The target is a CSD domain-containing protein from Rhodospirillales.

Target sequence: MSDYQGDGGDVREVRGKIKWFRADKGYGFVTPADGSSDVFLHISALKDAGLQDAPEGSSIHCEVGQGRKGIQVLRIISLDTSTATARPPRRPSMPPRMSDH

Starting nanobody binder, numbered sequentially along the chain: QVKLQESGGGLVQPGESLTLSCAVSVRISNNYAVGWYRQAPGKQREMVASIILGYFTDYLDSVKGRFTVSRDNTKNTVKLQMNSLKPEDTAIYYCNAGIMTPRGEPDYWGQGTQVTVSS

This is the structural model for those sequences.
Amino acid sequence: MSDYQGDGGDVREVRGKIKWFRADKGYGFVTPADGSSDVFLHISALKDAGLQDAPEGSSIHCEVGQGRKGIQVLRIISLDTSTATARPPRRPSMPPRMSDH
Amino acid sequence: QVKLQESGGGLVQPGESLTLSCAVSVRISNNYAVGWYRQAPGKQREMVASIILGYFTDYLDSVKGRFTVSRDNTKNTVKLQMNSLKPEDTAIYYCNAGIMTPRGEPDYWGQGTQVTVSS
């Protein structure tokens, strides 16, 4: 049965892949293996599991449930980075300044 | 093109409050993460407060309980209420809107507004 009170949704176990995660922004998404909709992943769920990142393509086993306005990862059971894909580093964003010339 | 314009910065004493406002030129959907970053001289830019998916608020640990981010989709504004300001909050504050995709582009920034808390 659901472990949650106040959120009003069922909790289910999901296996899938990290679709992407931006550690610099603190969020990303999981693609479930069963073909259901992508699931929002916040860095707090990673930190609760002792993790700081979730490389794209990593295999994830997690609990998913209804948050305030959408499905999100509630708890990470395991993360296997051996399936992660290699990707080029993203460019850092820089705010424009009027005097930067 | 999305344009962001900050206002509300200034010089204040420790313990005082400021409200920053960010006017956004178009309606921003919930697939954007909108919020505030800051950069002090000689420091790296850091996230201060962000609204994700239109409801999930995320805060820098040192500002939790003092700062509140909010969004008014009707007026296309994002606000940052800053209470109990400290000298270490002195920085240029930037409004940011970033689409929630793998590349995070286009990522839109305001020009910045200076907040100075006297020591």

All structures and binding changes described here are computed predictions, not measurements.

## Variant 1

Ala33Thr, Met100Phe and Arg103Tyr together are predicted to diminish binding relative to the starting design, which remains the template (the best design so far). In the template, Ala33 rests against target Tyr27, Met100 lies against target Trp20 and Tyr27, and the Arg103 backbone hydrogen-bonds to target Arg22. The variant has no reliable pose, so the responsible mutation is unclear.

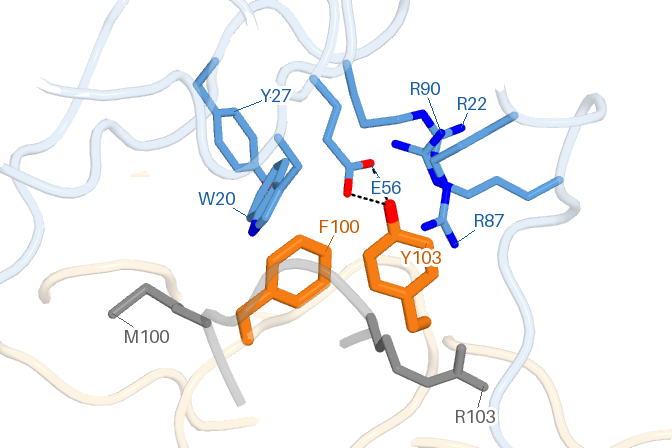
Met100Phe and Arg103Tyr near target Trp20, Arg22 and Tyr27, with old side chains gray, new ones orange and target residues blue. In every panel, a dashed line is a polar contact in that particular model; the text counts only contacts that most of the models share.

## Variant 2

Met100Phe and Arg103Tyr, without the change at 33, give a predicted loss, and the template stays. The pose is again uncertain. The two CDR3 mutations are thus enough to unsettle this template, though their effects cannot be separated.

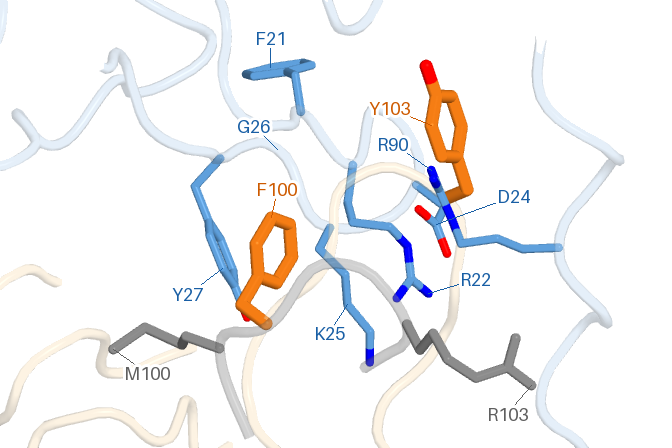
Arg103Tyr and Met100Phe laid onto the earlier pose, near target Arg22, Lys25 and Tyr27.

## Variant 3

With Tyr55Val and Pro102Ser, the nanobody is predicted to bind better and becomes the template. Val55 keeps the tyrosine's contact with target Lys69. Pro102 lies against target Trp20, whereas Ser102 forms backbone hydrogen bonds to target Lys19 and Trp20, touches Phe29 and hydrogen-bonds to Asp38. Serine offers a backbone NH and a hydroxyl that proline lacks, which may help, but neither mutation is tested alone. The pose also shifts, moving binder Asp58 from target His42 to Ile43 and removing binder Arg103's bond to target Arg22.

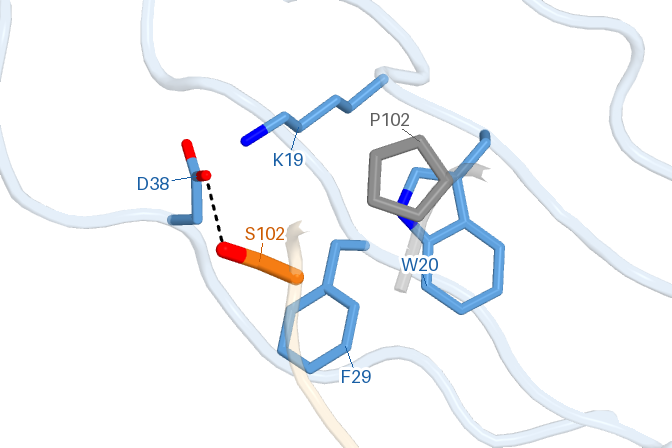
Pro102Ser with target Lys19, Trp20, Phe29 and Asp38, the old binder laid onto the new pose.

## Variant 4

Tyr59Gly, Gly98Pro and Thr101Ser bring a large predicted loss and are discarded. Tyr59 only grazes target Lys47, Thr101 brushes the target's aromatic residues, and Gly98 has no stable contact. No dependable pose emerges. Adding a glycine and a proline may disturb the backbone, but the contacts give no explanation.

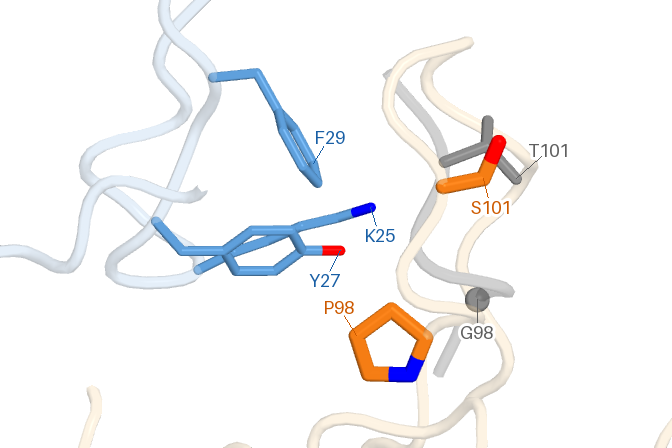
Thr101Ser and Gly98Pro near target Lys25, Tyr27 and Phe29.

## Variant 5

Phe56Glu is predicted to be harmless but offers no gain, so the template is unchanged. Phe56 touches target Phe40, His42, Lys69 and Gln72, while glutamate retains only His42. The ring's broader packing appears dispensable, or a negative charge may compensate in these basic surroundings.

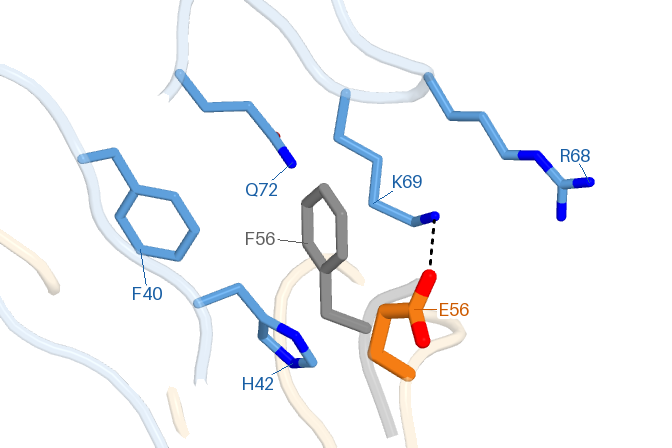
Phe56Glu with target Phe40, His42, Arg68, Lys69 and Gln72.

## Variant 6

Val55Arg is predicted to be harmful and is dropped. Valine sits against target Lys69, whereas arginine finds no lasting contact and the pose moves. A positive side chain probably suits the neighborhood of target Arg68 and Lys69 poorly.

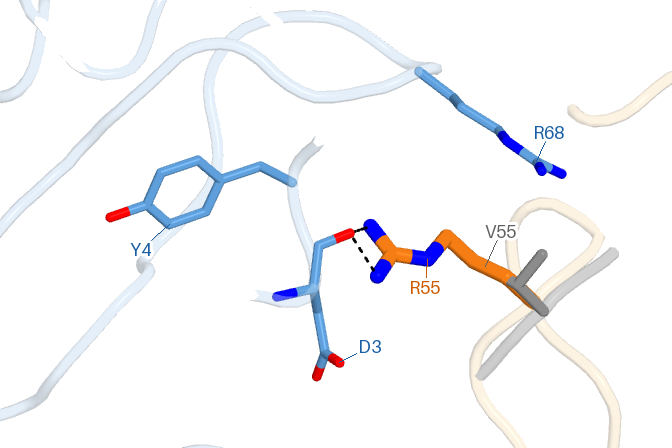
Val55Arg with target Asp3, Tyr4 and Arg68, the old binder laid onto the new pose.

## Variant 7

Asp58Phe, Met100Tyr and Gly104Ile are predicted to diminish binding sharply, and none is kept. In the template, Asp58 forms a salt bridge with target Lys47, Met100 contacts target Tyr27 and Phe40, and Gly104 skims target Trp20. Phenylalanine cannot form that bridge, but without a trustworthy pose the loss cannot be assigned to one mutation.

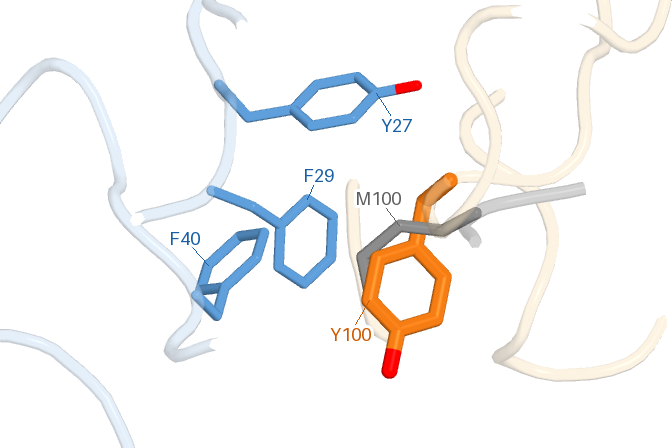
Met100Tyr with target Tyr27, Phe29 and Phe40.

## Variant 8

Ser102Arg is predicted to bind worse, so serine stays. Arginine keeps the backbone bond to target Trp20 and forms a salt bridge with target Asp38. However, it gives up serine's contact with target Phe29 and backbone bond to target Lys19, and brings its positive charge close to that lysine. These costs seem to outweigh the new bridge.

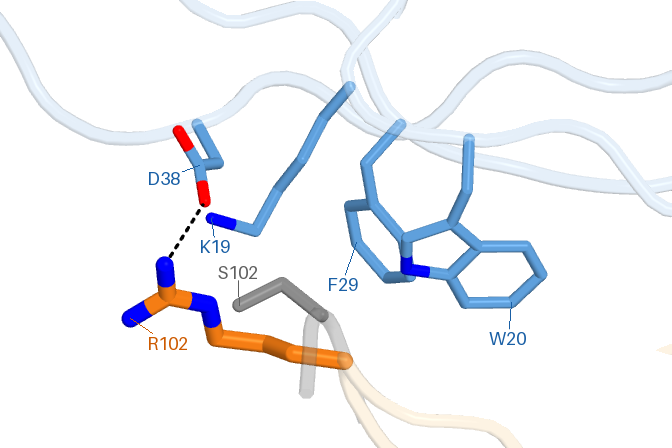
Ser102Arg with target Lys19, Trp20, Phe29 and Asp38.

## Variant 9

Met100Phe alone is predicted to boost binding and enters the template. Phenylalanine preserves methionine's contacts with target Tyr27 and Phe40 and also reaches Phe29, suggesting that a flat ring fits this aromatic cluster better. Binder Tyr37 gains a hydrogen bond to target Asp24, and binder Ser50 one to the backbone of target Lys25. Variants 1 and 2 contain the same mutation, but with other partners and on a different template.

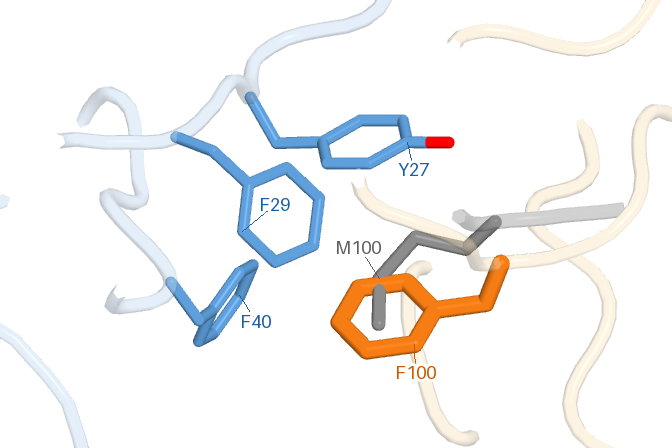
Met100Phe with target Tyr27, Phe29 and Phe40.

## Variant 10

Ile52Met produces a large predicted loss and is not retained. Both residues contact target Tyr27 and Phe40, and methionine extends to Lys69. Yet the pose shifts, the newly gained Tyr37 and Ser50 bonds disappear, and binder Val55 leaves target Lys69. The compact, branched isoleucine may seat the binder more precisely.

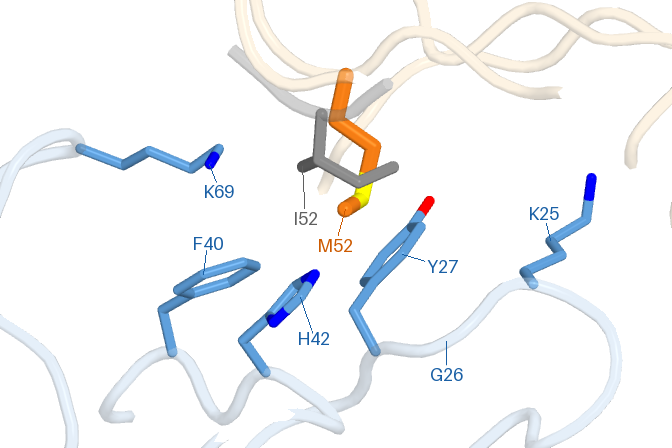
Ile52Met with target Lys25, Tyr27, Phe40, His42 and Lys69.

## Variant 11

The combination of Phe56Gln and Asp58Tyr is predicted to bind much worse, leaving the template in place. Of phenylalanine's partners, Gln56 keeps only target His42. Tyr58 still touches target Ile43 but replaces the salt bridge to target Lys47 with a hydrogen bond, and the same Tyr37 and Ser50 bonds are lost. Since Glu56 sheds similar packing with no predicted cost, position 58 is the likelier cause, though it is not tested alone.

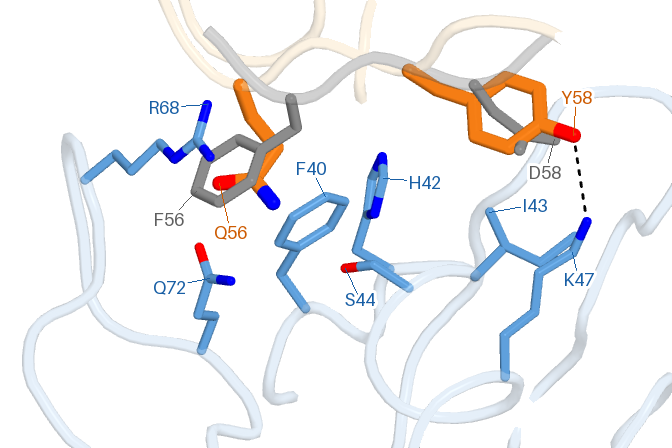
Phe56Gln and Asp58Tyr with target Phe40, His42, Ile43 and Lys47.

## Variant 12

Asn30Asp gives a predicted gain and is carried forward. Asparagine has no persistent contact, while the similarly sized aspartate forms a salt bridge with target Lys69. This pairing apparently outweighs the loss of binder Tyr37's bond to target Asp24, Ser50's bond to target Lys25 and Asp107's bridge to target Arg22.

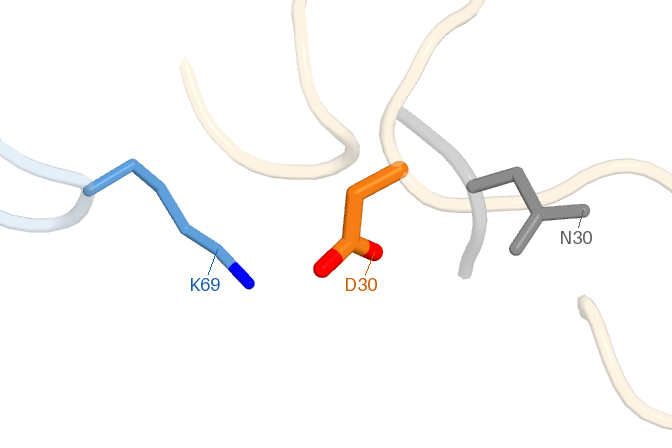
Asn30Asp with target Lys69.

## Variant 13

Ala33Thr with Arg103Tyr is predicted to be very harmful, and the template stands. Thr33 touches target Tyr27 as alanine does, and neither arginine nor tyrosine at 103 holds a contact, so the local contacts explain little. The pose changes, however, pulling binder Asp58 from target Ile43 and Lys47 and breaking binder Ser102's backbone bond to target Trp20.

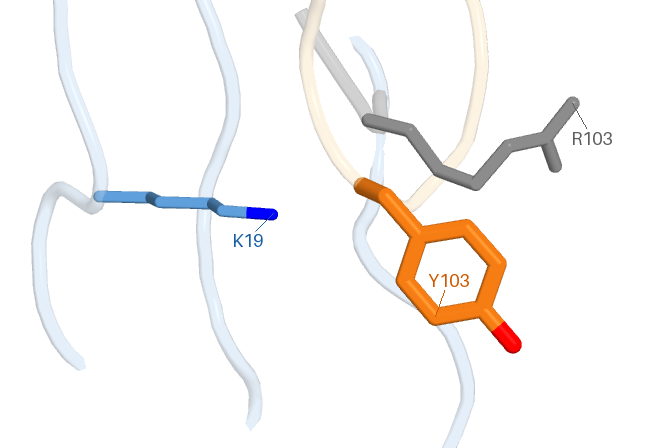
Arg103Tyr with target Lys19.

## Variant 14

Val34Phe, Thr101Ser and Arg103Tyr are together predicted to be helpful, and all join the template. Phe34 just reaches target Lys25, where valine has no stable contact, and Ser101 stays peripheral like threonine. Unlike the idle arginine, Tyr103 nestles against target Trp20, Arg22, Arg87 and Arg90, and hydrogen-bonds with Arg90. The binder's Tyr37 and Ser50 bonds return, while Ser102 loses its backbone bonds.

An aromatic ring suits tryptophan and arginine neighbors, but tyrosine cannot take sole credit. It also appears in three predicted losses, so its fit may depend on the accompanying mutations.

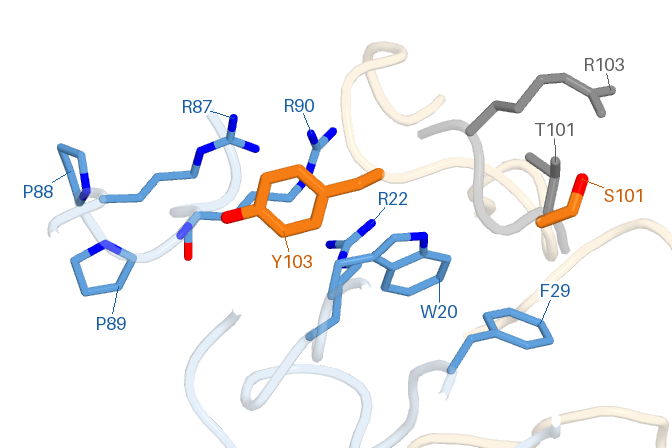
Arg103Tyr and Thr101Ser with target Trp20, Arg22, Phe29, Arg87 and Arg90, the old binder laid onto the new pose.

## Variant 15

Ile99Leu is predicted to be neutral and is not adopted. Either isomer only brushes target Tyr27, so the branching probably matters little.

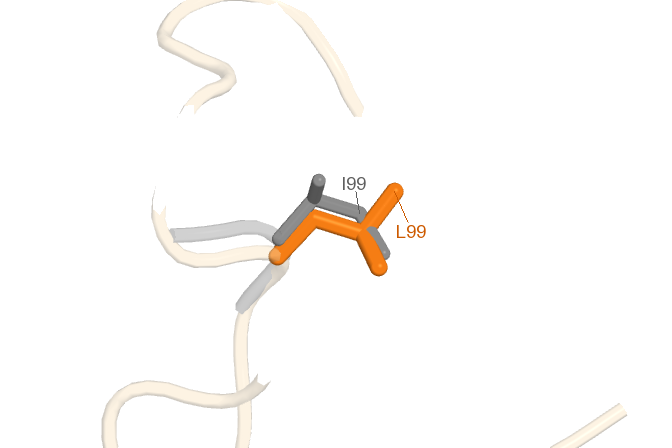
Ile99Leu, with no target residue close enough to be drawn.

## Variant 16

Ala33Thr alone leaves predicted binding about the same, and alanine stays. Alanine lies against target Lys25 and Tyr27, while threonine keeps Tyr27 and hydrogen-bonds to Lys25. Polar gains may be offset by lost packing, including that of binder Ile52 on target Lys25 and binder Phe56 on target Arg68.

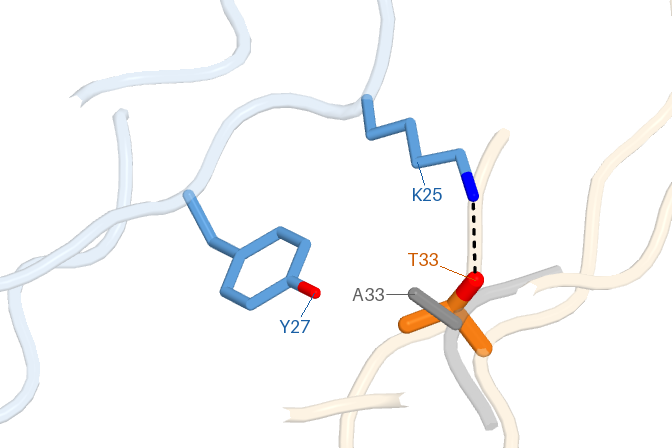
Ala33Thr with target Lys25 and Tyr27.

## Overall design and target preferences

Variant 14 is the best design and is predicted to bind far better than the start, with a confidently modelled interface. It carries Asn30Asp, Val34Phe, Tyr55Val, Met100Phe, Thr101Ser, Pro102Ser and Arg103Tyr.

Final sequence: QVKLQESGGGLVQPGESLTLSCAVSVRISDNYAFGWYRQAPGKQREMVASIILGVFTDYLDSVKGRFTVSRDNTKNTVKLQMNSLKPEDTAIYYCNAGIFSSYGEPDYWGQGTQVTVSS

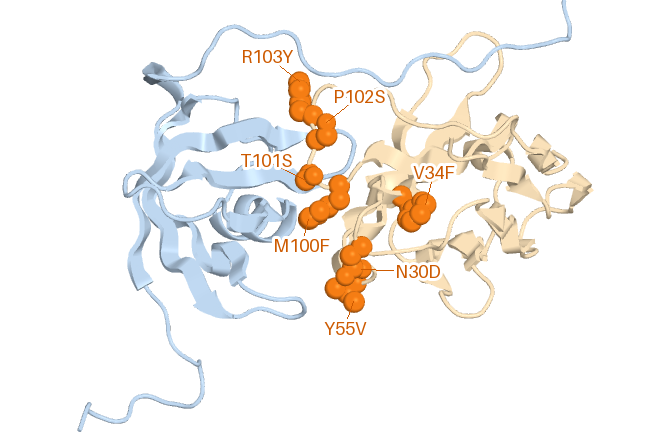
The whole final complex, with the target pale blue, the binder pale orange and side chains that differ from the start as orange spheres.

The predictions favor hydrophobic packing on the target's aromatic face, surrounded by acidic partners for its basic residues. Binder Phe100 covers target Tyr27, Phe29 and Phe40, with the branched Ile52 alongside. Binder Asp30 pairs with target Lys69, Asp58 with target Lys47, and Asp107 with target Arg22, Lys25 and Arg90. Tyrosine at binder position 103 fits among target Trp20 and nearby arginines, though only in the company of Phe34 and Ser101. Framework residues Arg45, Tyr94, Trp109 and Gln111 meet the target's proline-rich tail.

The predictions also favor valine at binder position 55 and serine at 102, while 33, 56 and 99 tolerate the single substitutions tried. They argue against arginine at 55 or 102, near target lysines, against methionine at 52 and, less certainly, against an aromatic residue in place of Asp58.